The target is the ribonuclease VapC from Chloroflexota, possibly a single domain of it: MKICLLRGKTQKLKRRPELNHYVLDSYAVLALLGNEPGASRVEKLMLQAQSGKIKLWMSLINLGEVAYIIERRWGVEKLRAMLAYLEATALLLAEVNKDQVLAAAHIKATYTVGYADAFAIALAKQHTAVLVTGDPEYRQLEHQIDIEWLAE

The starting binder is a nanobody of 121 residues: QVQLQESGGGLVQAGGSLRLSCAASGRTDGITIMGWFRQAPGTEREFVAAIRYNSGIAYYADSVKGRFTISIDKAKNTVYLQMNSLKPEDTAVYYCAAFQFTKSGELYLYWGQGTQVTVSS

Structure prediction before any mutation:
């Protein structure tokens, strides 16, 4: 809100802005873990979250997707080590409640996206967050949420 | 294949310090994360610290923050764990770990043989 233009320099019309919020989906986390293109951007977000400059979220549903991909492909021992690493970062693992489930269901009913992707989108809407991904499936949502595209 | 060789374990009194080293050898291209886990008798292996190989960004378990420092010498493919203000509850076998991601999309996890750290009261 910019009503304070009518006063001199002593404006208190804006409250302190909320911290920027970012959401990582499964693509972003797997890119970080595998040091794929875009990993450096995710690392920068992790540093900013660690210093308290941003909030960096991931839905537990998307964590579950990362988990089954790792376990199926590489086994439970590698999964356990990877989860321990992720839990030591500043990544905030968002709990899933009924409101989130129903928001994700609405997104899934409206758009051709995976069910787990719908949870990432719902979480981004909840926090007015930037969704960080490289998955082109999300392009259909560019007018509904802010998306930061990772390099390929 | 990557081989991990740990060194630097031993017996130390509470309040003391130790420095662990882990040298990676072999085909080290694609190592993305190196770190340390530990395991005390009757417990599961637990995370201690990790470092991103290229960026040097470090992460720590809450139980060791402020006391332990992980660092890397990329020229030697060696990671270090400086352990200060040691406590009896730090007593464990410490394992070096490395994650390697290949261009073909395979993920490998390597473990060292472990090195014993014993902290006496």
């Amino acid at each position: 809100m910019k009503i304070c233009l009518l006063r001199g320099k002593t404006q208190k019309l804006k409250r302190r802005p909320e911290l920027n919020h970012y959401v990582l989906d499964s693509y972003a986390v797997l890119a970080l873990l595998g040091n794929e293109p875009g990993a450096s951007r995710v690392e920068k977000l992790m540093l900013q979250a660690q210093s308290g400059k941003i909030k960096l979220w991931m839905s537990l549903i998307n964590l579950g997707e990362v988990a089954y991909i790792i376990e199926r492909r590489w086994g439970v021992e590698k999964l356990r080590a990877m989860l321990a690493y992720l839990e030591a970062t500043a990544l905030l693992l968002a709990e899933v409640n009924k409101d989130q489930v129903l928001a994700a269901a609405h997104i899934k009913a409206t758009y051709t996206v995976g069910y787990a992707d719908a949870f990432a989108i719902a979480l981004a809407k909840q926090h007015t967050a930037v969704l960080v991904t490289g998955d082109p499936e999300y392009r259909q949502l560019e007018h509904q949420i802010d998306i930061e595209w990772l390099a390929e | 294949q990557v081989q991990l060789q740990e060194s630097g374990g031993g017996l130390v009194q509470a309040g003391g310090s130790l420095r662990l080293s882990c040298a990676a050898s072999g085909r080290t291209d694609g190592i993305t994360i190196m770190g340390w886990f530990r395991q005390a008798p009757g417990t599961e292996r637990e995370f201690v610290a990790a470092i991103r190989y290229n960026s040097g960004i470090a992460y720590y378990a809450d139980s060791v923050k402020g006391r332990f420092t992980i660092s890397i010498d990329k020229a030697k493919n060696t990671v270090y764990l400086q352990m200060n203000s040691l406590k009896p509850e730090d007593t464990a076998v410490y394992y070096c770990a490395a994650f390697q991601f290949t261009k073909s999309g395979e993920l490998y996890l390597y473990w060292g043989q472990g090195t014993q750290v014993t902290v006496s009261s």

The site is mostly helical and spans the target's Leu32 to Asn35, Glu43 to Gln50, and Arg73 to Ala90. The nanobody meets it with all three CDR loops and part of its framework. Numbering runs sequentially along each chain and follows no antibody scheme. All structures here are models, so every effect on binding is a prediction, not a measurement. Each candidate makes one or two replacements in the incumbent, the best nanobody so far, and is compared with it.

The first candidate combines Arg52Val and Ala58Leu in CDR2. Arg52 lies against the target's Leu32 and Glu43, hydrogen bonding to the backbone of the former and forming a salt bridge with the latter, while Ala58 only grazes the target's Gln50. Predicted affinity is far lower, and no reliable binding pose emerges. Valine may be too short to stand in for arginine, though the added bulk at 58 could also be responsible.

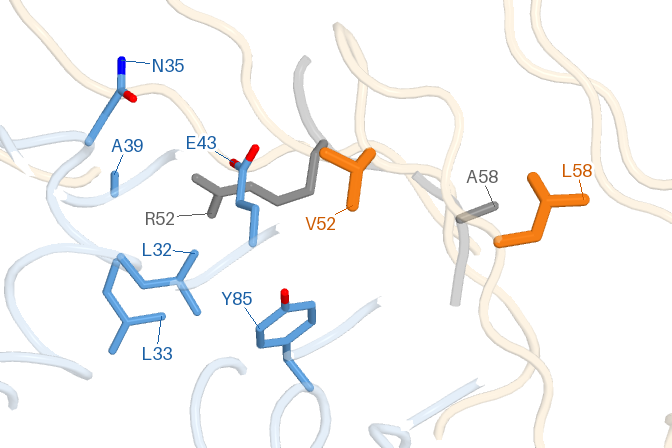
Arg52Val and Ala58Leu, with the target's Leu32, Glu43 and Tyr85; old side chains are gray, new ones orange and target residues blue. Only one of the repeated predictions is pictured each time, with dashes for its possible hydrogen bonds; the discussion ignores those that don't recur across predictions.

Tyr59Trp enlarges a CDR2 ring that rests on the target's Tyr85, Ala88 and Thr89. This candidate comes out far behind in the prediction. It yields no dependable complex to inspect, but the double ring may be too large for the space.

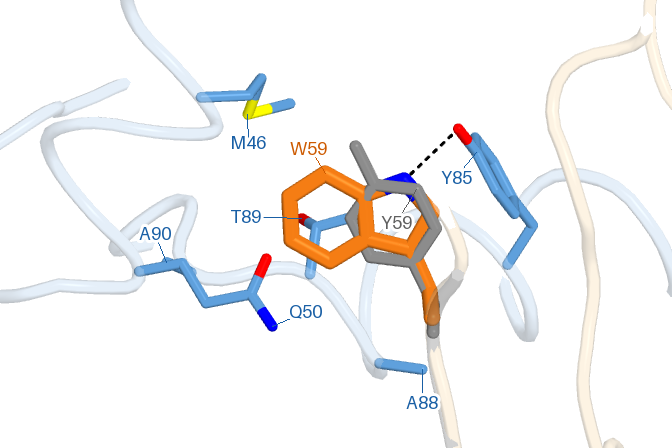
Tyr59Trp, with the target's Met46, Gln50, Tyr85, Ala88 and Thr89.

In CDR3, Leu109Ile alters a residue that leans on the target's Glu77 and Lys78. The replacement is predicted to diminish binding sharply, and the model cannot place the nanobody with confidence. The two side chains are isomers, so shape is the likely issue: isoleucine branches right next to the backbone.

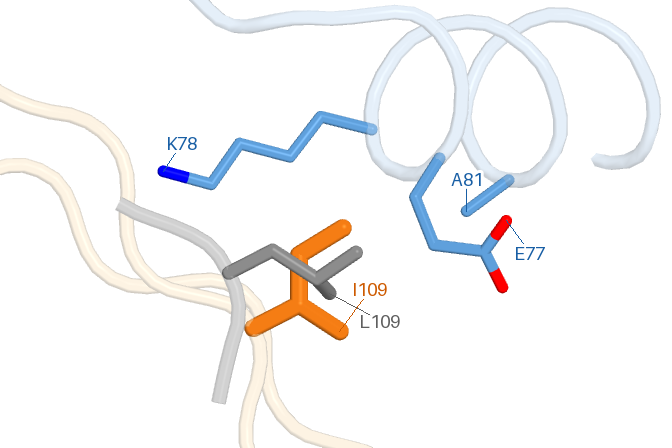
Leu109Ile, with the target's Glu77, Lys78 and Ala81.

Thr32Asn in CDR1 comes paired with Asn54Ser in CDR2. Thr32 hydrogen bonds to the backbone of the target's Leu33 and touches its Asn35, which Asn54 also brushes. Predicted affinity is essentially unchanged, and the starting design remains the incumbent. Asn32 keeps the hydrogen bond but lets go of Asn35, Ser54 has no lasting contact, and framework Phe37 leaves the target's Ala84. The lost contacts appear to matter little.

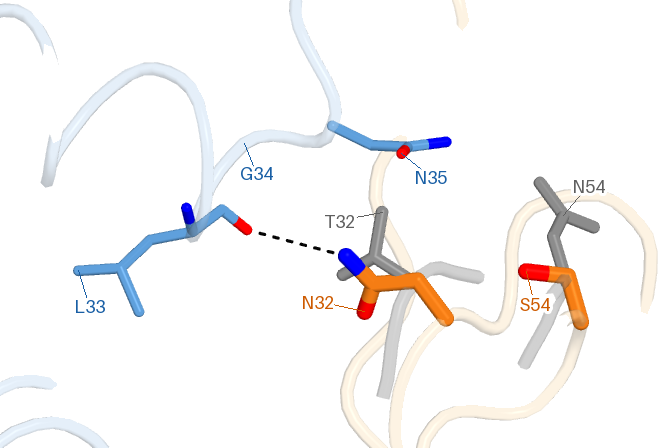
Thr32Asn and Asn54Ser, with the target's Leu33, Gly34 and Asn35.

Tyr59Phe removes the hydroxyl from the ring that sits on the target's Tyr85, Ala88 and Thr89. The candidate comes out ahead in the prediction and becomes the incumbent. Phe59 keeps Tyr85 and Thr89, gives up Ala88, and reaches the target's Met46 and Gln50. The hydroxyl had no hydrogen bond to the target, so removing it probably spares the cost of burying a polar group and lets the ring settle more freely.

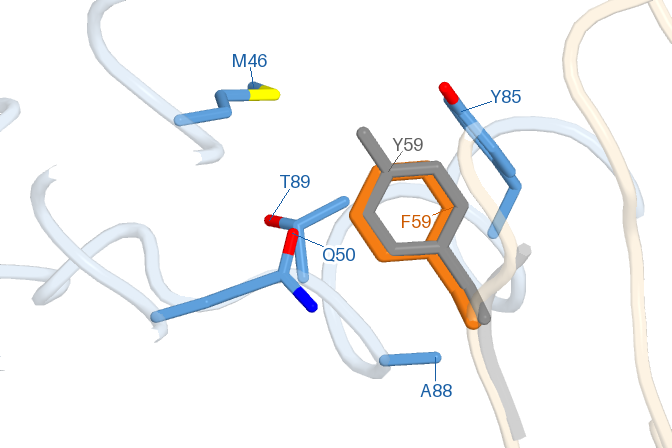
Tyr59Phe, with the target's Met46, Gln50, Tyr85, Ala88 and Thr89.

The next candidate joins Phe59Tyr to Glu106Gln in CDR3. Phe59 touches the target's Met46, Gln50, Tyr85 and Thr89. Glu106, salt-bridged to the target's Arg73 in the starting design, now only skims Arg73 and Trp74. Predicted affinity is lower. Tyr59 returns to its earlier contacts, Gln106 just brushes Trp74, and the binder's Gly105 loses its backbone hydrogen bond to Arg73. Restoring the hydroxyl could explain the drop, leaving the effect of Gln106 unknown.

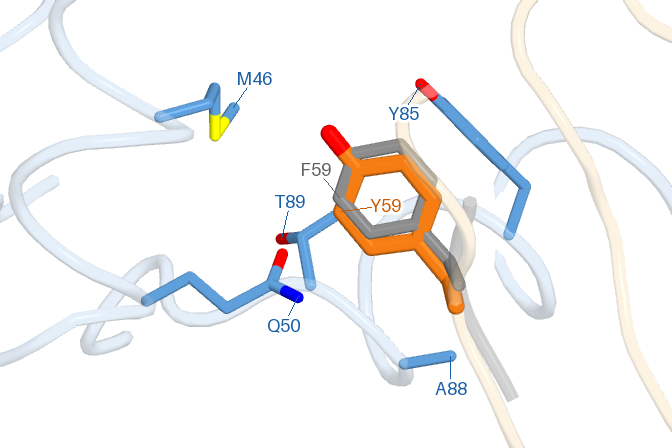
Phe59Tyr, with the target's Met46, Gln50, Tyr85, Ala88 and Thr89.

Arg52Tyr and Ser55His put rings in place of two residues that engage the target's Glu43, Arg52 by a salt bridge and Ser55 by a hydrogen bond. The pair is predicted to diminish binding greatly. His55 still bonds to Glu43, but Tyr52 merely rests on the target's Leu32, without arginine's salt bridge or backbone hydrogen bond. In CDR3, Phe101 also loses the target's Met82. Rigid rings may fit this corner poorly, although neither can be blamed alone.

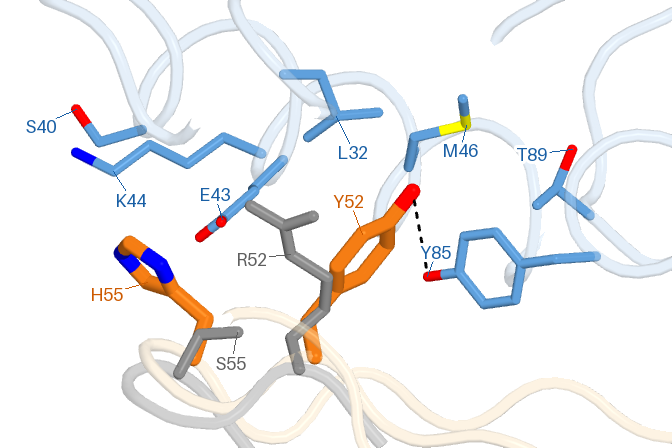
Arg52Tyr and Ser55His, with the target's Leu32, Glu43, Met46 and Tyr85.

Ile57Val and Phe101Pro shrink one residue each in CDR2 and CDR3. Ile57 contacts the target's Glu43 and Leu47, while Phe101 covers its Leu33, Gly34, Trp74 and Met82. The prediction puts this candidate behind. Val57 retains only Leu47, Pro101 touches only Gly34 and Asn35, and the binder's Arg52 loses its hydrogen bond to the target backbone. Thinner packing at either position is a plausible cause.

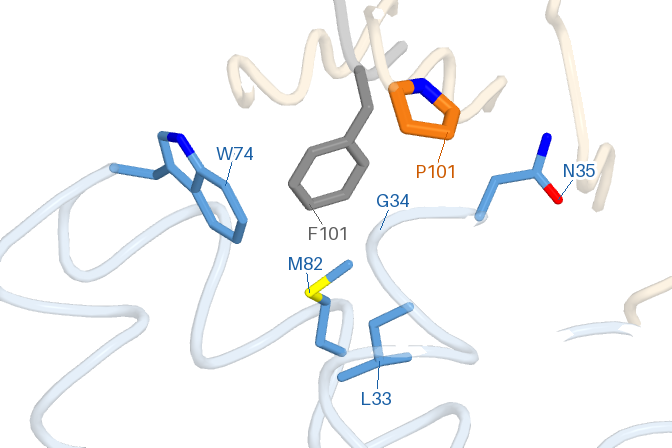
Phe101Pro, with the target's Leu33, Gly34, Asn35, Trp74 and Met82.

Phe101Trp enlarges that same ring beside the target's Trp74 and Met82, and Leu109Val shortens the residue on its Glu77 and Lys78. Predicted affinity is much lower, with no trustworthy pose. Valine branches next to the backbone as isoleucine does, so position 109 may account for the result without any harm from tryptophan.

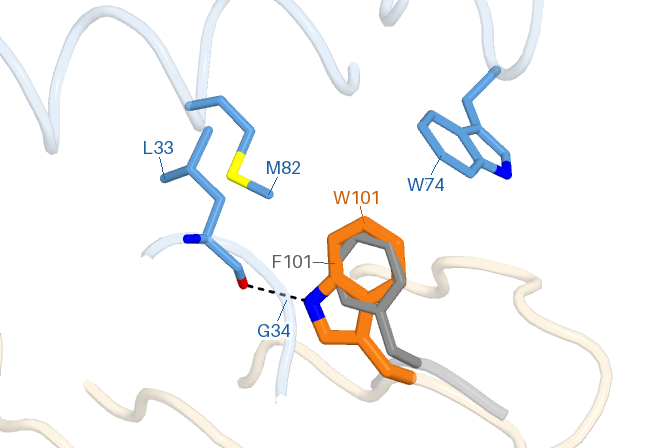
Phe101Trp, with the target's Leu33, Gly34, Trp74 and Met82.

Leu107Gln makes a CDR3 side chain polar. Leu107 nestles among the target's Trp74, Lys78 and Met82, and its backbone hydrogen bonds to Lys78. The candidate falls far behind in the prediction, and its placement on the target is uncertain. An amide probably pays heavily for shedding water among an aromatic ring, a methionine and the carbon stem of a lysine.

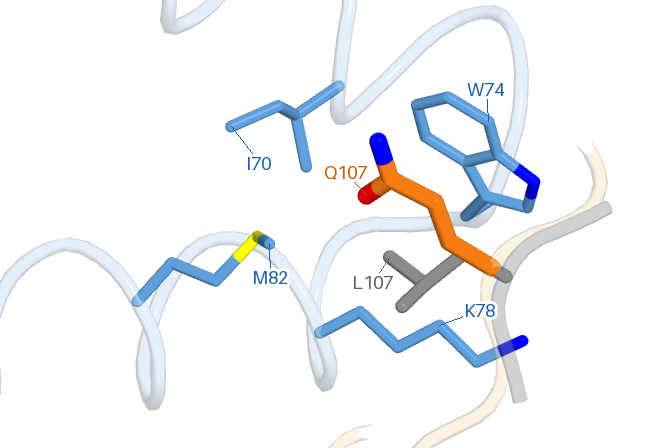
Leu107Gln, with the target's Ile70, Trp74, Lys78 and Met82.

Arg52Lys keeps the positive charge on the residue that bonds to the target's Glu43 and Leu32 backbone. Predicted affinity is far lower. Lys52 preserves both polar interactions but no longer packs against Leu32. CDR3 also loosens: Phe101, Gly105 and Leu109 lose their contacts with the target's Trp74, Arg73 and Glu77, respectively. A salt bridge is apparently not enough, and the way this side chain packs may influence how the whole nanobody sits.

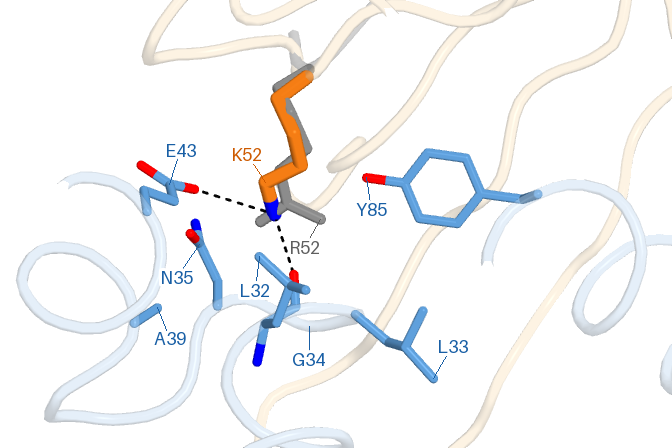
Arg52Lys, with the target's Leu32, Leu33, Glu43 and Tyr85.

Phe99Ile and Phe101Tyr change neighboring CDR3 rings. Phe99 lies on the target's Ala81 and Met82, and Phe101 reaches Met82 as well as Leu33, Gly34 and Trp74. Together they are predicted to diminish binding severely. Ile99 loses Ala81, Tyr101 gains a hydrogen bond to the Leu33 backbone but loses Met82, and the binder's Leu107 no longer hydrogen bonds to the target's Lys78. The new bond seems not to repay these losses, which could stem from either replacement.

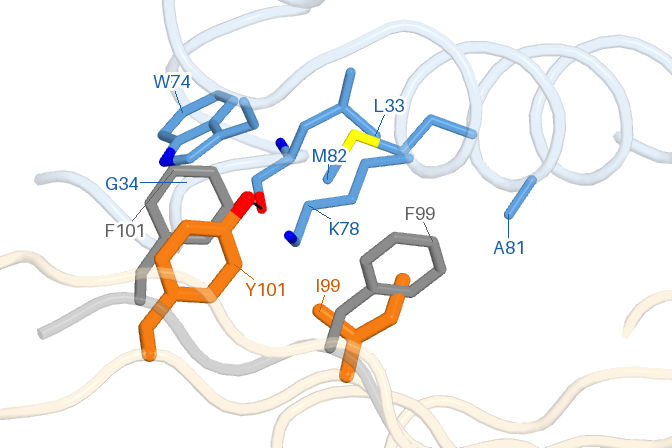
Phe99Ile and Phe101Tyr, with the target's Leu33, Gly34, Trp74, Ala81 and Met82.

Ser55Gly removes the side chain of a residue that hydrogen bonds to the target's Glu43. The candidate comes out well behind in the prediction. Gly55 hardly meets Glu43, and a new contact between the binder's Ile57 and the target's Met46 does not compensate. The missing bond is the likely cause, perhaps along with a more flexible loop.

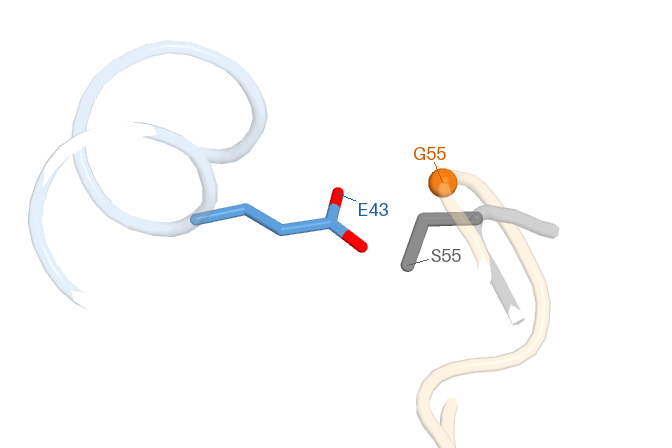
Ser55Gly, with the target's Glu43.

Phe101Met puts a flexible chain in place of the ring on the target's Leu33, Gly34, Trp74 and Met82. Predicted affinity is higher, and Met101 joins Phe59 in the incumbent. It keeps all those partners except Met82, which the binder's Leu107 also loses, while Phe99 gains the target's Lys78. The backbone of the binder's Ala58 now hydrogen bonds to the target's Gln50, but that also happens in several losing candidates. The contacts offer no clear explanation; methionine may simply adapt better to this surface.

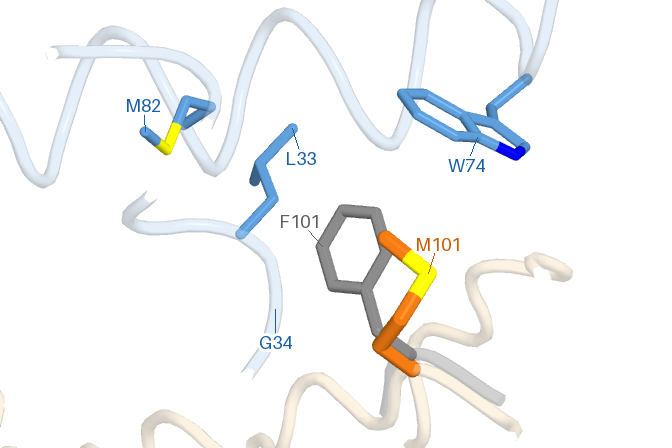
Phe101Met, with the target's Leu33, Gly34, Trp74 and Met82.

Ile57Tyr places a large ring where isoleucine touches the target's Glu43 and Leu47. It is predicted to diminish binding substantially. Tyr57 spreads over the target's Met46, Leu47 and Gln50, hydrogen bonding to Gln50 and to the Met46 backbone. Meanwhile the binder's Phe59 loses Gln50, and Met101 loses the target's Leu33. The ring may gain its contacts at its neighbors' expense, a reminder that more contacts need not mean a better fit.

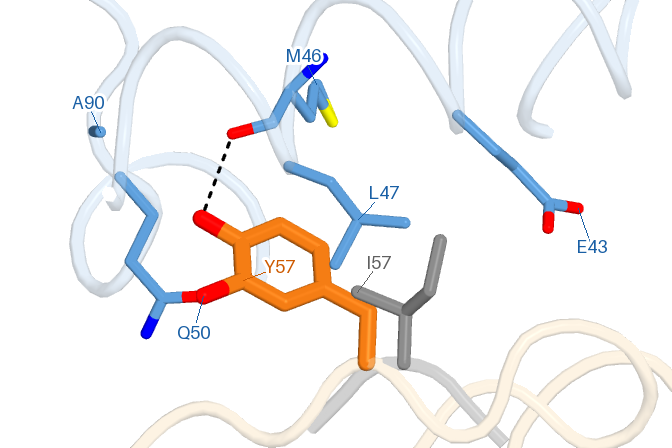
Ile57Tyr, with the target's Glu43, Met46, Leu47, Gln50 and Ala90.

Another candidate combines Arg52Met with Ile57Tyr. Arg52 is bonded to the target's Glu43 and Leu32 backbone, and Ile57 rests on Glu43 and Leu47. The pair is predicted to boost binding, and both replacements enter the incumbent. Met52 packs against Leu32 and Glu43 with no salt bridge. Tyr57 covers the target's Met46, Leu47, Gln50 and Thr89, and now hydrogen bonds to the backbone of its Ala90. The binder's Phe59 gives up Met46 and Gln50, while framework Phe37 and Phe47 gain the target's Tyr85.

Only position 52 separates this candidate from the previous one, so methionine is what makes Tyr57 workable. It plausibly retains the Leu32 packing that lysine lost while freeing CDR2 from arginine's polar anchors. Its effect without Tyr57 is untested.

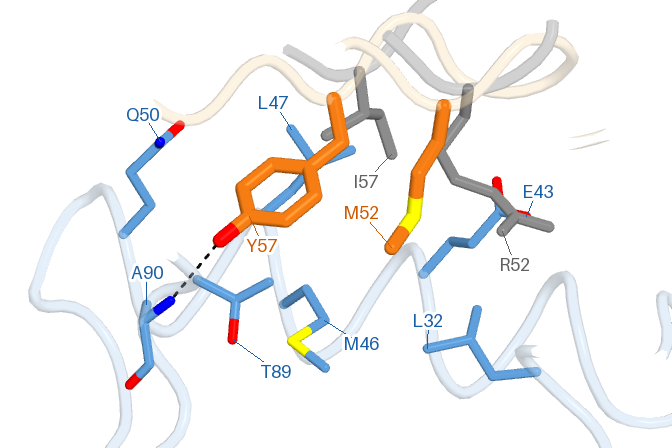
Arg52Met and Ile57Tyr, with the target's Leu32, Glu43, Met46, Leu47, Gln50, Thr89 and Ala90.

Tyr57Phe removes the hydroxyl from the ring that spans the target's Met46, Leu47, Gln50 and Thr89 and bonds to its Ala90 backbone. Predicted affinity is much lower. Phe57 keeps Met46, Leu47 and Gln50 but loses Thr89 and the Ala90 bond, and the binder's Ser55 loses a backbone hydrogen bond to the target's Glu43. Unlike the hydroxyl at 59, this one has a partner on the target and probably helps hold the loop in place.

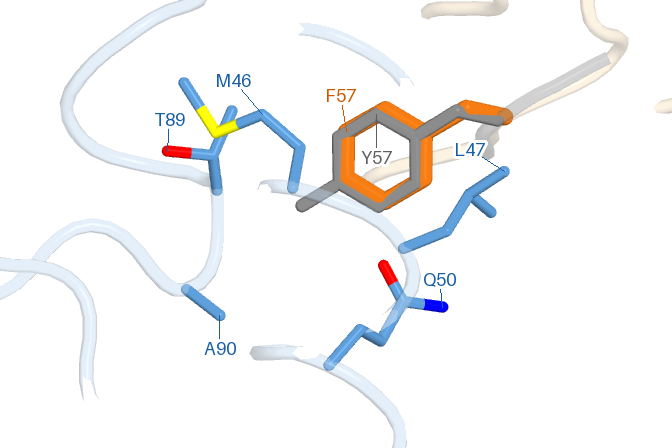
Tyr57Phe, with the target's Met46, Leu47, Gln50, Thr89 and Ala90.

The best design overall carries Arg52Met, Ile57Tyr, Tyr59Phe and Phe101Met. It has a confidently modeled interface and comes out far ahead of the start in the prediction.

Its sequence is: QVQLQESGGGLVQAGGSLRLSCAASGRTDGITIMGWFRQAPGTEREFVAAIMYNSGYAFYADSVKGRFTISIDKAKNTVYLQMNSLKPEDTAVYYCAAFQMTKSGELYLYWGQGTQVTVSS

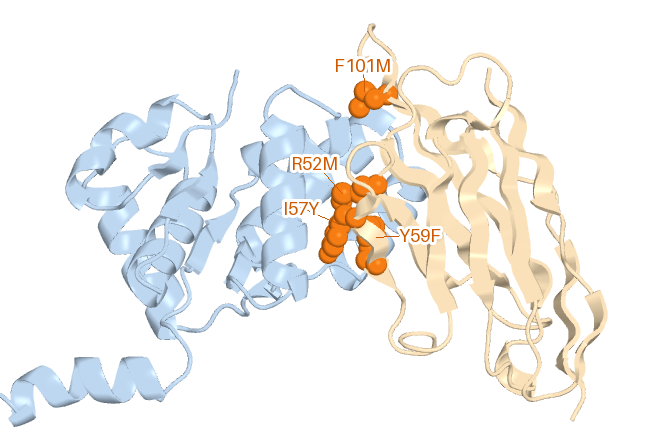
The final complex, with the target pale blue, the binder pale orange, and side chains that differ from the start as orange spheres.

Against this target, the predictions favor a largely nonpolar binder surface with a few well-placed hydrogen bonds. In CDR2, they favor methionine at 52 against the target's Leu32 and Glu43, together with tyrosine at 57 reaching the target's Ala90 backbone. Serine at 55 supplies a hydrogen bond to Glu43, and phenylalanine suits position 59 beside the target's Tyr85. That tyrosine also meets the binder's Ile33, Phe37, Phe47 and Ala50, which no candidate varies.

In CDR3, the predictions favor flexible methionine at 101 against the target's Gly34 and Trp74, leucine at 107 among Trp74, Lys78 and Met82, and leucine at 109 on Glu77 and Lys78. Phe99, over the target's Ala81 and Met82, is retained, though never tested alone. Positions 32 and 54 appear more tolerant.

The predictions disfavor lysine at 52, glycine at 55, tryptophan at 59, glutamine at 107 and branching next to the backbone at 109. At 57, they disfavor tyrosine while Arg52 remains and phenylalanine once Met52 is in place, so positions 52 and 57 are best chosen together.